# Substitutions in a nanobody designed against endoribonuclease MazF3

Target, endoribonuclease MazF3: MRPIHIAQLDKARPVLILTREVVRPHLTNVTVAPITTTVRGLATEVPVDAVNGLNQPSVVSCDNTQTIPVCDLGRQIGYLLASQEPALAEAIGNAFDLDWVVA

Starting nanobody, numbered sequentially along its chain: QLQLVESGGGLVQPGGSLRLSCEASGFTISGYVMYWYRQAPGKQRELVAFIWSTGSAFYADSVKGRFTISRDNAKNTVYLQMNSLRPEDTAIYYCVTWVVRDGRNSKYWGKGTPVTVSS

Computed backbone of the complex, before any changes:
């Protein structure tokens, strides 16, 4: 399951780790998507809530992905469920205008 | 087998109301985000509303204030209360969720229920 951490961005925010777990121990930077309570209803957003460790209804914002130093990554607060990974794949595909088919 | 079955659509006059239901089987909705989408003739499918597993809701601007999404986890059912209906609400309404299945696409759509708003 993909981890959710607190991270220091513009302020302390929850983030979803996008960087593959197998390579993270070898990197000084990590790519994340911020999690926000400002919901826009976009095809680039993934709803997350208390099941994922958030204390408010929130969305992963795939339009605002960023790469941050690992030293800005704080404690883990939860994770994205395996059942939510396909929604993430679609949201990322939409955020980067990838040409793919969903059956 | 996973199924989403919508019901409650029909013909209604402008200003009228309808309540749509979506009954799920083959999985329990209690841990899932549940969505309503619609598709008008000749247009793309568009998001109408969704509801977090905790019961909080999001609405598209075009329906905010007129539609209410709700869930009844004990009945494994999601509802869409549609008030103050307009001709532009005419569409087929779909219940949607994300379910993980081996070797299959995880986005699951119901068959849809048609709604027609006309005088």
């Amino acid at each position: 399951m993909r981890p959710i951490h607190i991270a220091q961005l513009d302020k302390a925010r929850p983030v979803l780790i996008l960087t593959r777990e197998v390579v993270r121990p070898h990197l000084t930077n990590v790519t994340v998507a911020p999690i926000t309570t400002t919901v826009r209803g976009l095809a680039t957003e993934v709803p997350v809530d208390a099941v994922n460790g958030l204390n408010q209804p929130s969305v992963v914002s795939c339009d605002n992905t960023q790469t941050i130093p690992v030293c800005d990554l704080g404690r883990q607060i939860g994770y994205l469920l395996a059942s939510q990974e396909p929604a993430l794949a679609e949201a990322i595909g939409n955020a980067f205008d990838l040409d793919w088919v969903v059956a | 087998q996973l199924q989403l079955v919508e019901s409650g659509g029909g013909l209604v006059q402008p200003g009228g109301s309808l309540r749509l239901s979506c009954e799920a089987s083959g999985f329990t909705i209690s841990g899932y985000v549940m969505y309503w989408y619609r598709q008008a003739p000749g247009k793309q499918r568009e998001l109408v509303a969704f509801i977090w597993s905790t019961g909080s809701a999001f609405y598209a601007d075009s329906v905010k204030g007129r539609f209410t999404i709700s869930r009844d986890n004990a009945k494994n059912t999601v509802y869409l209360q549609m008030n103050s209906l307009r001709p532009e609400d005419t569409a087929i309404y779909y219940c949607v969720t994300w379910v993980v299945r081996d070797g299959r696409n995880s986005k699951y759509w119901g068959k849809g229920t048609p709604v027609t708003v006309s005088s």

All structures and outcomes described here were predicted by computation, and none was measured in an experiment.

## T54N and F58I

The first variant carried two substitutions in the nanobody's CDR2, T54N and F58I. In the starting design, T54 rested against target D49, and F58 covered the target loop formed by V39, R40 and G41.

The variant ranked much lower, and the starting design remained the parent sequence, the best so far and the basis for the next variant. No reliable binding arrangement was predicted. Branched isoleucine may have been a poor replacement for a flat ring lying on a loop, but the two effects could not be separated.

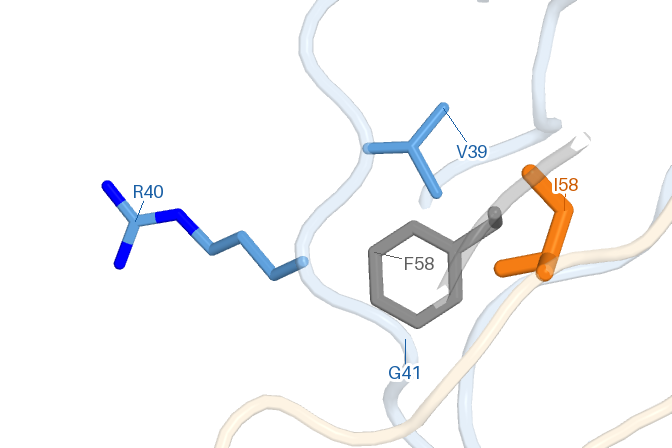
F58I is shown beside target V39, R40 and G41, with the old side chain in gray, the new one in orange and the target residues in blue. Only one of the repeated predictions is pictured each time, with dashes for its possible hydrogen bonds; a bond that most other predictions lack is treated as absent in the text.

## W52I and S106L

W52I in CDR2 was paired with S106L in CDR3. Binder W52 had touched target V39, P47, D49, P57 and S58, and hydrogen-bonded to the backbone of V48 and S58. Binder S106 had leaned on target P86.

Predicted binding was far weaker, and the pair was dropped. The nanobody could no longer be placed with confidence. Loss of the broad aromatic surface at 52, added bulk at 106, or both could have been responsible.

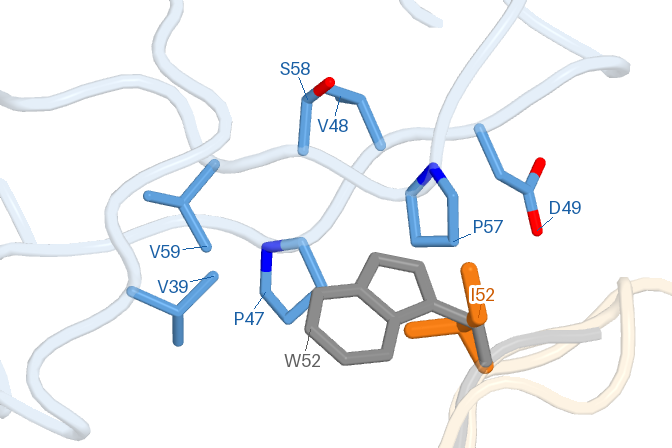
W52I is overlaid on the parent's pose, near target residues including V39, P47, D49, P57 and S58.

## T54V

T54V replaced a hydroxyl with a methyl group on the CDR2 residue that lay against target D49.

The ranking was essentially unchanged, so the parent sequence kept threonine. Valine, which has nearly the same shape, still touched D49. The hydroxyl therefore seemed to contribute little.

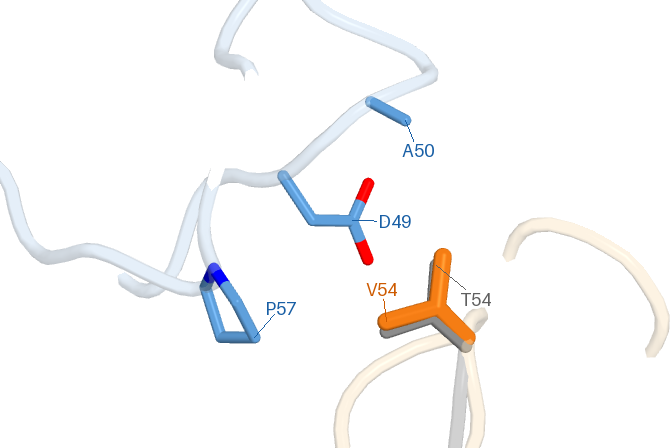
T54V is shown with target D49, A50 and P57.

## F58V

F58V put a small, branched side chain in place of the binder ring that covered target V39, R40 and G41.

This substitution was expected to hurt badly and was not kept. The prediction gave no dependable complex to inspect. Valine is hydrophobic too, so the result suggested that this loop called for reach or a flat face as well. Glycine has no side chain, and its exposed backbone can make a good seat for a ring.

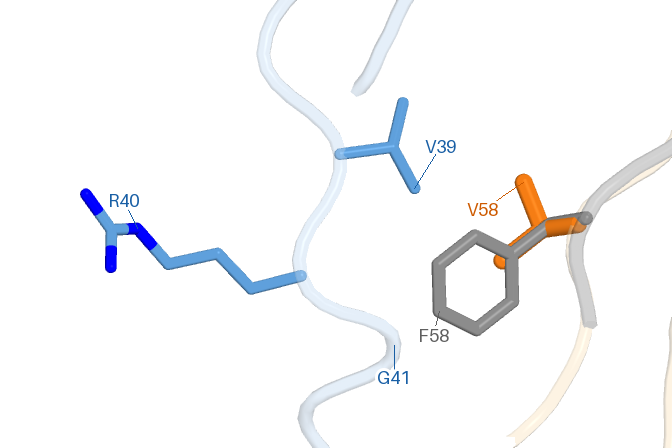
F58V is superimposed on the parent's pose beside target V39, R40 and G41.

## N105T and K107F

Two CDR3 residues changed together in N105T and K107F. Binder N105 had touched A103, the target's last residue, and hydrogen-bonded to its backbone. Binder K107 had formed a salt bridge with target E90.

The modelled interaction became much weaker, leaving the parent sequence in place. The new contacts were unknown because the binding geometry was uncertain. Phenylalanine cannot pair with a carboxylate as lysine does, which offered one explanation, although N105T may also have contributed.

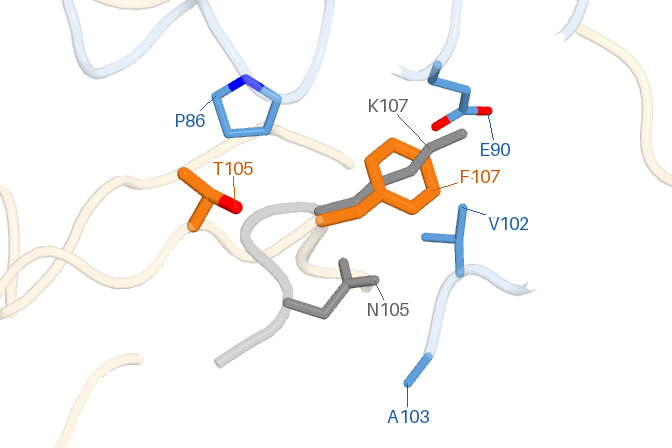
N105T and K107F are laid onto the parent's pose, with target P86, E90, V102 and A103.

## S53T and W98Y

This variant combined S53T in CDR2 with W98Y in CDR3. Binder S53 had hydrogen-bonded to target D49 through both backbone and side chain. Binder W98 had lain against P86, A87 and E90 on a target helix.

The variant ranked higher, and both substitutions entered the parent sequence. T53 preserved the bonds to D49, while Y98 kept the helix contacts and added a hydrogen bond to E90. Binder K107 also settled against E90, and binder V100 lost its contact with target S83. The tyrosine hydroxyl, a good donor to a carboxylate, was a plausible source of the gain, but neither substitution was tested alone.

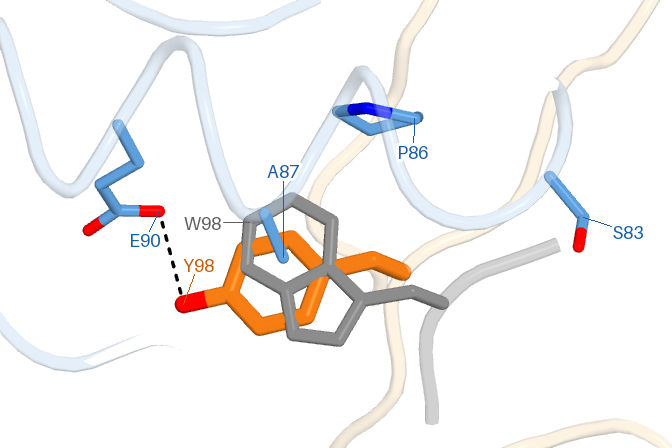
W98Y is shown with target S83, P86, A87 and E90.

## V99A

V99A shortened a CDR3 residue that had only grazed target P86.

The alanine variant was predicted to bind more tightly and became the parent sequence. A99 made only faint contact with target S83 and P86, so the contacts did not explain the gain. A smaller side chain may have let CDR3 sit more comfortably.

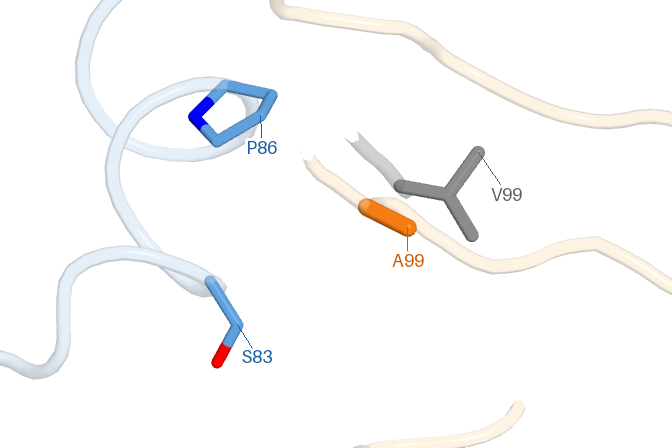
V99A appears next to target S83 and P86.

## S106G

S106G removed the side chain of a CDR3 serine that, in the current parent, lightly brushed target P86, V102 and A103.

The modelled interaction grew stronger, and the substitution was carried forward. G106 itself only skimmed P86, but contacts shifted elsewhere. Binder Y35 now met target P47, binder T53 reached target V51, and binder V100 moved from target P86 to S83. Meanwhile, binder Y32 left S83, and binder Y98 stopped pressing on target E90 while keeping its hydrogen bond. Glycine allows backbone angles that other residues disfavor, so it may have helped by letting the interface resettle.

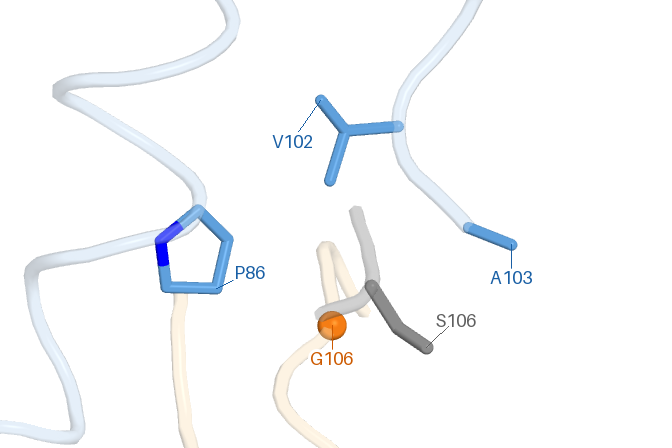
S106G is shown with target P86, V102 and A103.

## Y98S

Binder Y98 lay on target P86 and A87 and hydrogen-bonded to E90. Y98S retained a hydroxyl but removed the ring that carried it.

The variant ranked far below the parent sequence and was set aside. S98 made only glancing contact with target S83 and A87 and had no bond to E90. Binder T53, V100 and N105 also lost their respective contacts with target V51, S83 and P86. The ring had probably served both to cover the helix and to hold the hydroxyl within reach of E90.

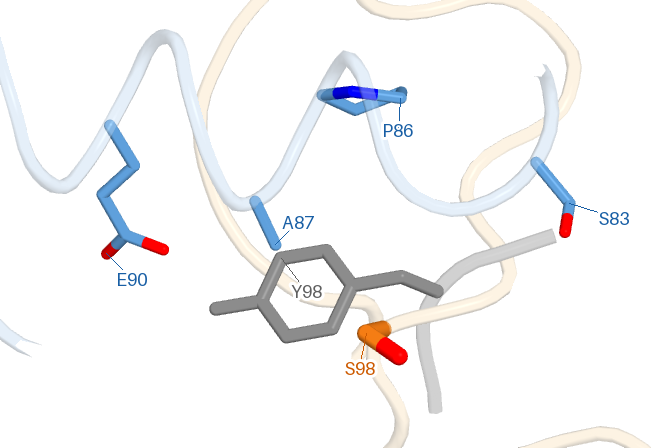
Y98S is drawn alongside target S83, P86, A87 and E90.

## F58Q

F58Q exchanged the binder's phenyl ring over target V39, R40 and G41 for a flexible, polar amide.

Much weaker binding was predicted, and phenylalanine stayed. No trustworthy placement of the nanobody emerged. Glutamine is longer than valine, so length alone seemed insufficient without a broad nonpolar face.

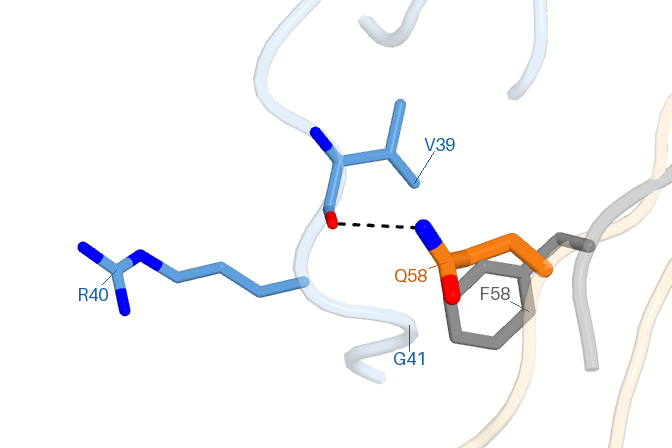
F58Q is shown with target V39, R40 and G41.

## S56D

S56D introduced a negative charge at a CDR2 position that touched target P57.

The substitution was expected neither to help nor to hurt, and it was not adopted. D56 rested on P57 as serine had. Its carboxylate gained no bonding partner and may simply have remained exposed to water.

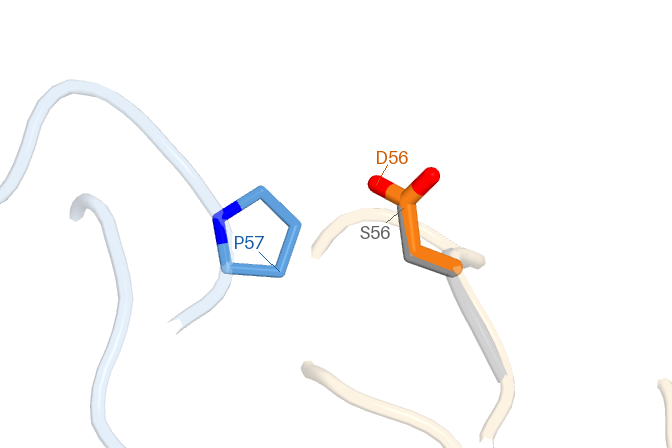
S56D appears beside target P57.

## Y98R

Y98R placed a positive charge where the binder's tyrosine had covered target P86 and A87 and donated a hydrogen bond to E90.

The modelled interaction weakened sharply, so the parent sequence was retained. R98 formed a salt bridge with E90 and touched A87, but no longer lay on P86. Binder Y35 lost its packing against target P47, as did binder T53 against target D49 and V51. The charge pair apparently could not make up for the fit of the ring, perhaps because charged groups must give up favorable contacts with water to pair.

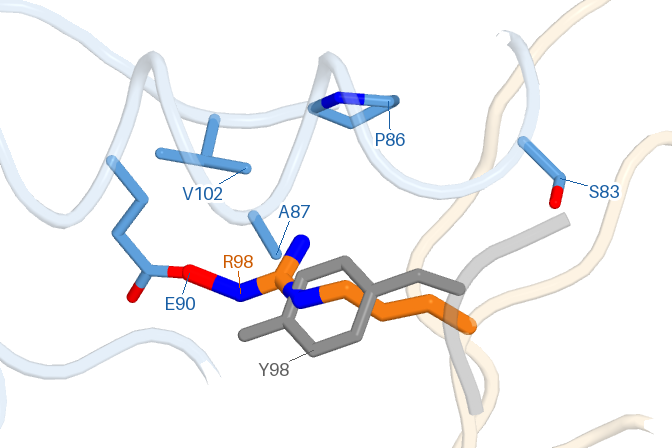
Y98R is shown with target S83, P86, A87, E90 and V102.

## F58L

F58L kept a sizeable hydrophobic side chain at the binder position facing target V39, R40 and G41, but removed its aromatic character.

This variant ranked much lower and was not carried forward. Leucine still touched V39 and G41 but lost R40. A flat ring probably spanned this loop in a way that a branched aliphatic group could not, in keeping with the valine and glutamine results.

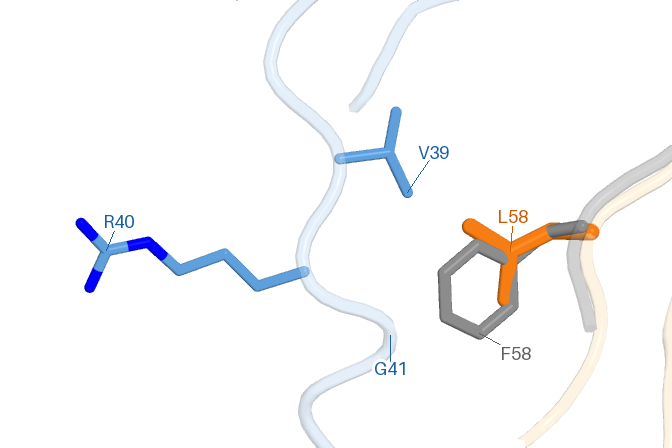
F58L is drawn against target V39, R40 and G41.

## W52F

W52F substituted a smaller aromatic ring for the binder's tryptophan. W52 had contacted target V39, P47, D49, P57 and S58, with hydrogen bonds to the backbone of V48 and S58.

Predicted binding stayed about the same, and the parent sequence kept tryptophan. F52 lost the hydrogen bonds and the V39 contact, but lay against target P47, V48, D49, P57 and S58. Binder N105 also gained a contact with target A82. Aromatic packing thus seemed to matter more here than the hydrogen bonds. The earlier W52I variant was consistent with this reading, although it had also carried S106L.

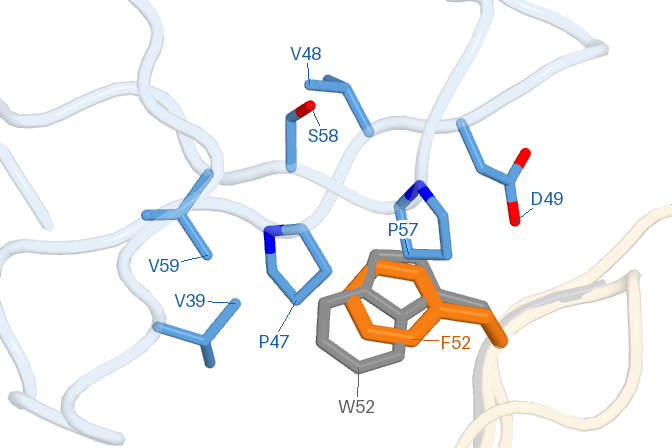
W52F is shown among target residues including V39, P47, V48, D49, P57 and S58.

## F58Y and Y98K

F58Y added a hydroxyl to the binder ring on target V39, R40 and G41. In the same variant, Y98K replaced the binder tyrosine that touched target P86 and A87 and bonded to E90.

Together they were expected to hurt greatly, and neither was kept. Y58 preserved the loop contacts and added hydrogen bonds to the backbone of R40 and G41. K98 touched A87 and formed a salt bridge with E90 but left P86, which binder V100 now contacted. Packing was also lost between binder Y35 and target P47, and between binder T53 and target D49 and V51. The resemblance to Y98R pointed toward lysine as the cause, though this pair alone could not establish that.

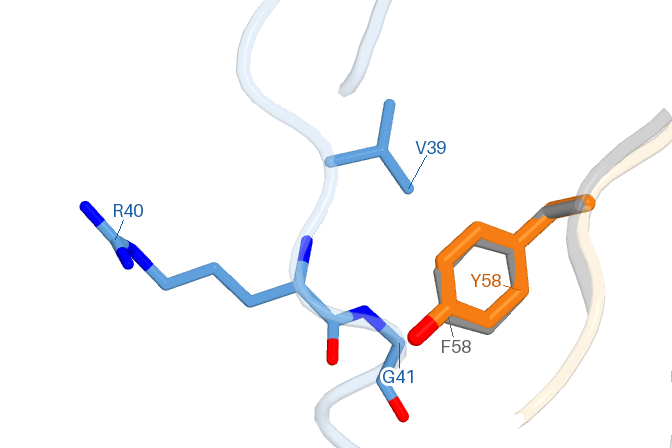
F58Y is shown with target V39, R40 and G41.

## Y98K

Y98K was then made alone, again removing the binder ring that lay on target P86 and A87 and hydrogen-bonded to E90.

The variant was predicted to bind far more weakly, and tyrosine was retained. K98 touched A87 and E90 and formed the salt bridge, while binder V100 again reached P86. Binder Y35 and T53 lost the same packing as in the double variant. Y98K was therefore sufficient for a large drop, probably because a flexible chain could not replace the ring on the helix. The separate effect of F58Y remained unknown.

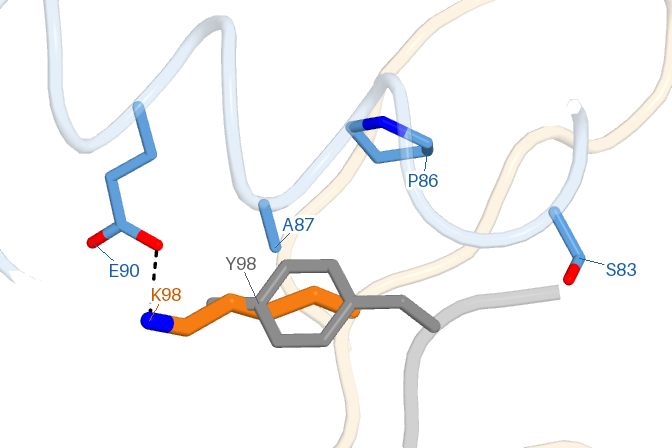
Y98K appears with target S83, P86, A87 and E90.

## The design with S53T, W98Y, V99A and S106G

The best design overall carried S53T, W98Y, V99A and S106G. It ranked far higher than the starting nanobody, and its interface was predicted with confidence.

Final sequence: QLQLVESGGGLVQPGGSLRLSCEASGFTISGYVMYWYRQAPGKQRELVAFIWTTGSAFYADSVKGRFTISRDNAKNTVYLQMNSLRPEDTAIYYCVTYAVRDGRNGKYWGKGTPVTVSS

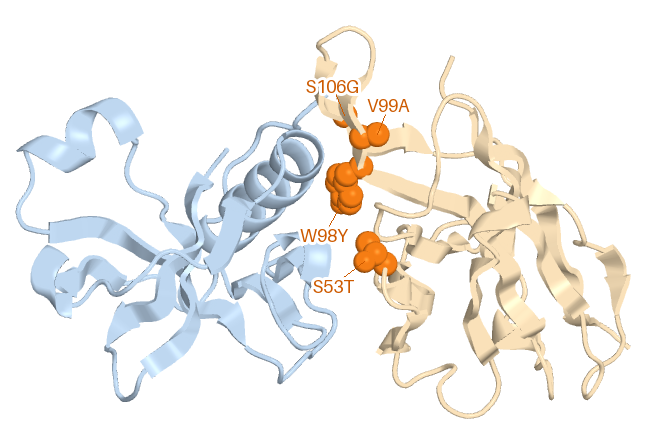
The whole final complex is shown with the target in pale blue, the binder in pale orange and the side chains that differ from the start as orange spheres.

## What the predictions favored against MazF3

The predictions favored an interface carried by aromatic residues at binder positions 52, 58 and 98. At 58, phenylalanine suited the target's V39 to G41 loop, whereas valine, leucine and glutamine each ranked much lower. At 98, the best design used tyrosine to cover target P86 and A87 and bond to E90. At 52, tryptophan and phenylalanine served about equally on the patch around target P47 and P57.

Around these rings, the favored design had binder T53 hydrogen-bonded to target D49 and binder K107 paired with target E90, although neither role was tested in isolation. Binder V33, Y35 and F50 added packing on target P47, and framework residue L47 touched target G41. Small residues were preferred in CDR3 at 99 and 106, while valine at 54 and aspartate at 56 made little difference.

The changes to avoid, according to the predictions, were those that removed a ring at 58 or 98, and possibly at 52. That held even when arginine or lysine at 98 offered a salt bridge to target E90 in exchange.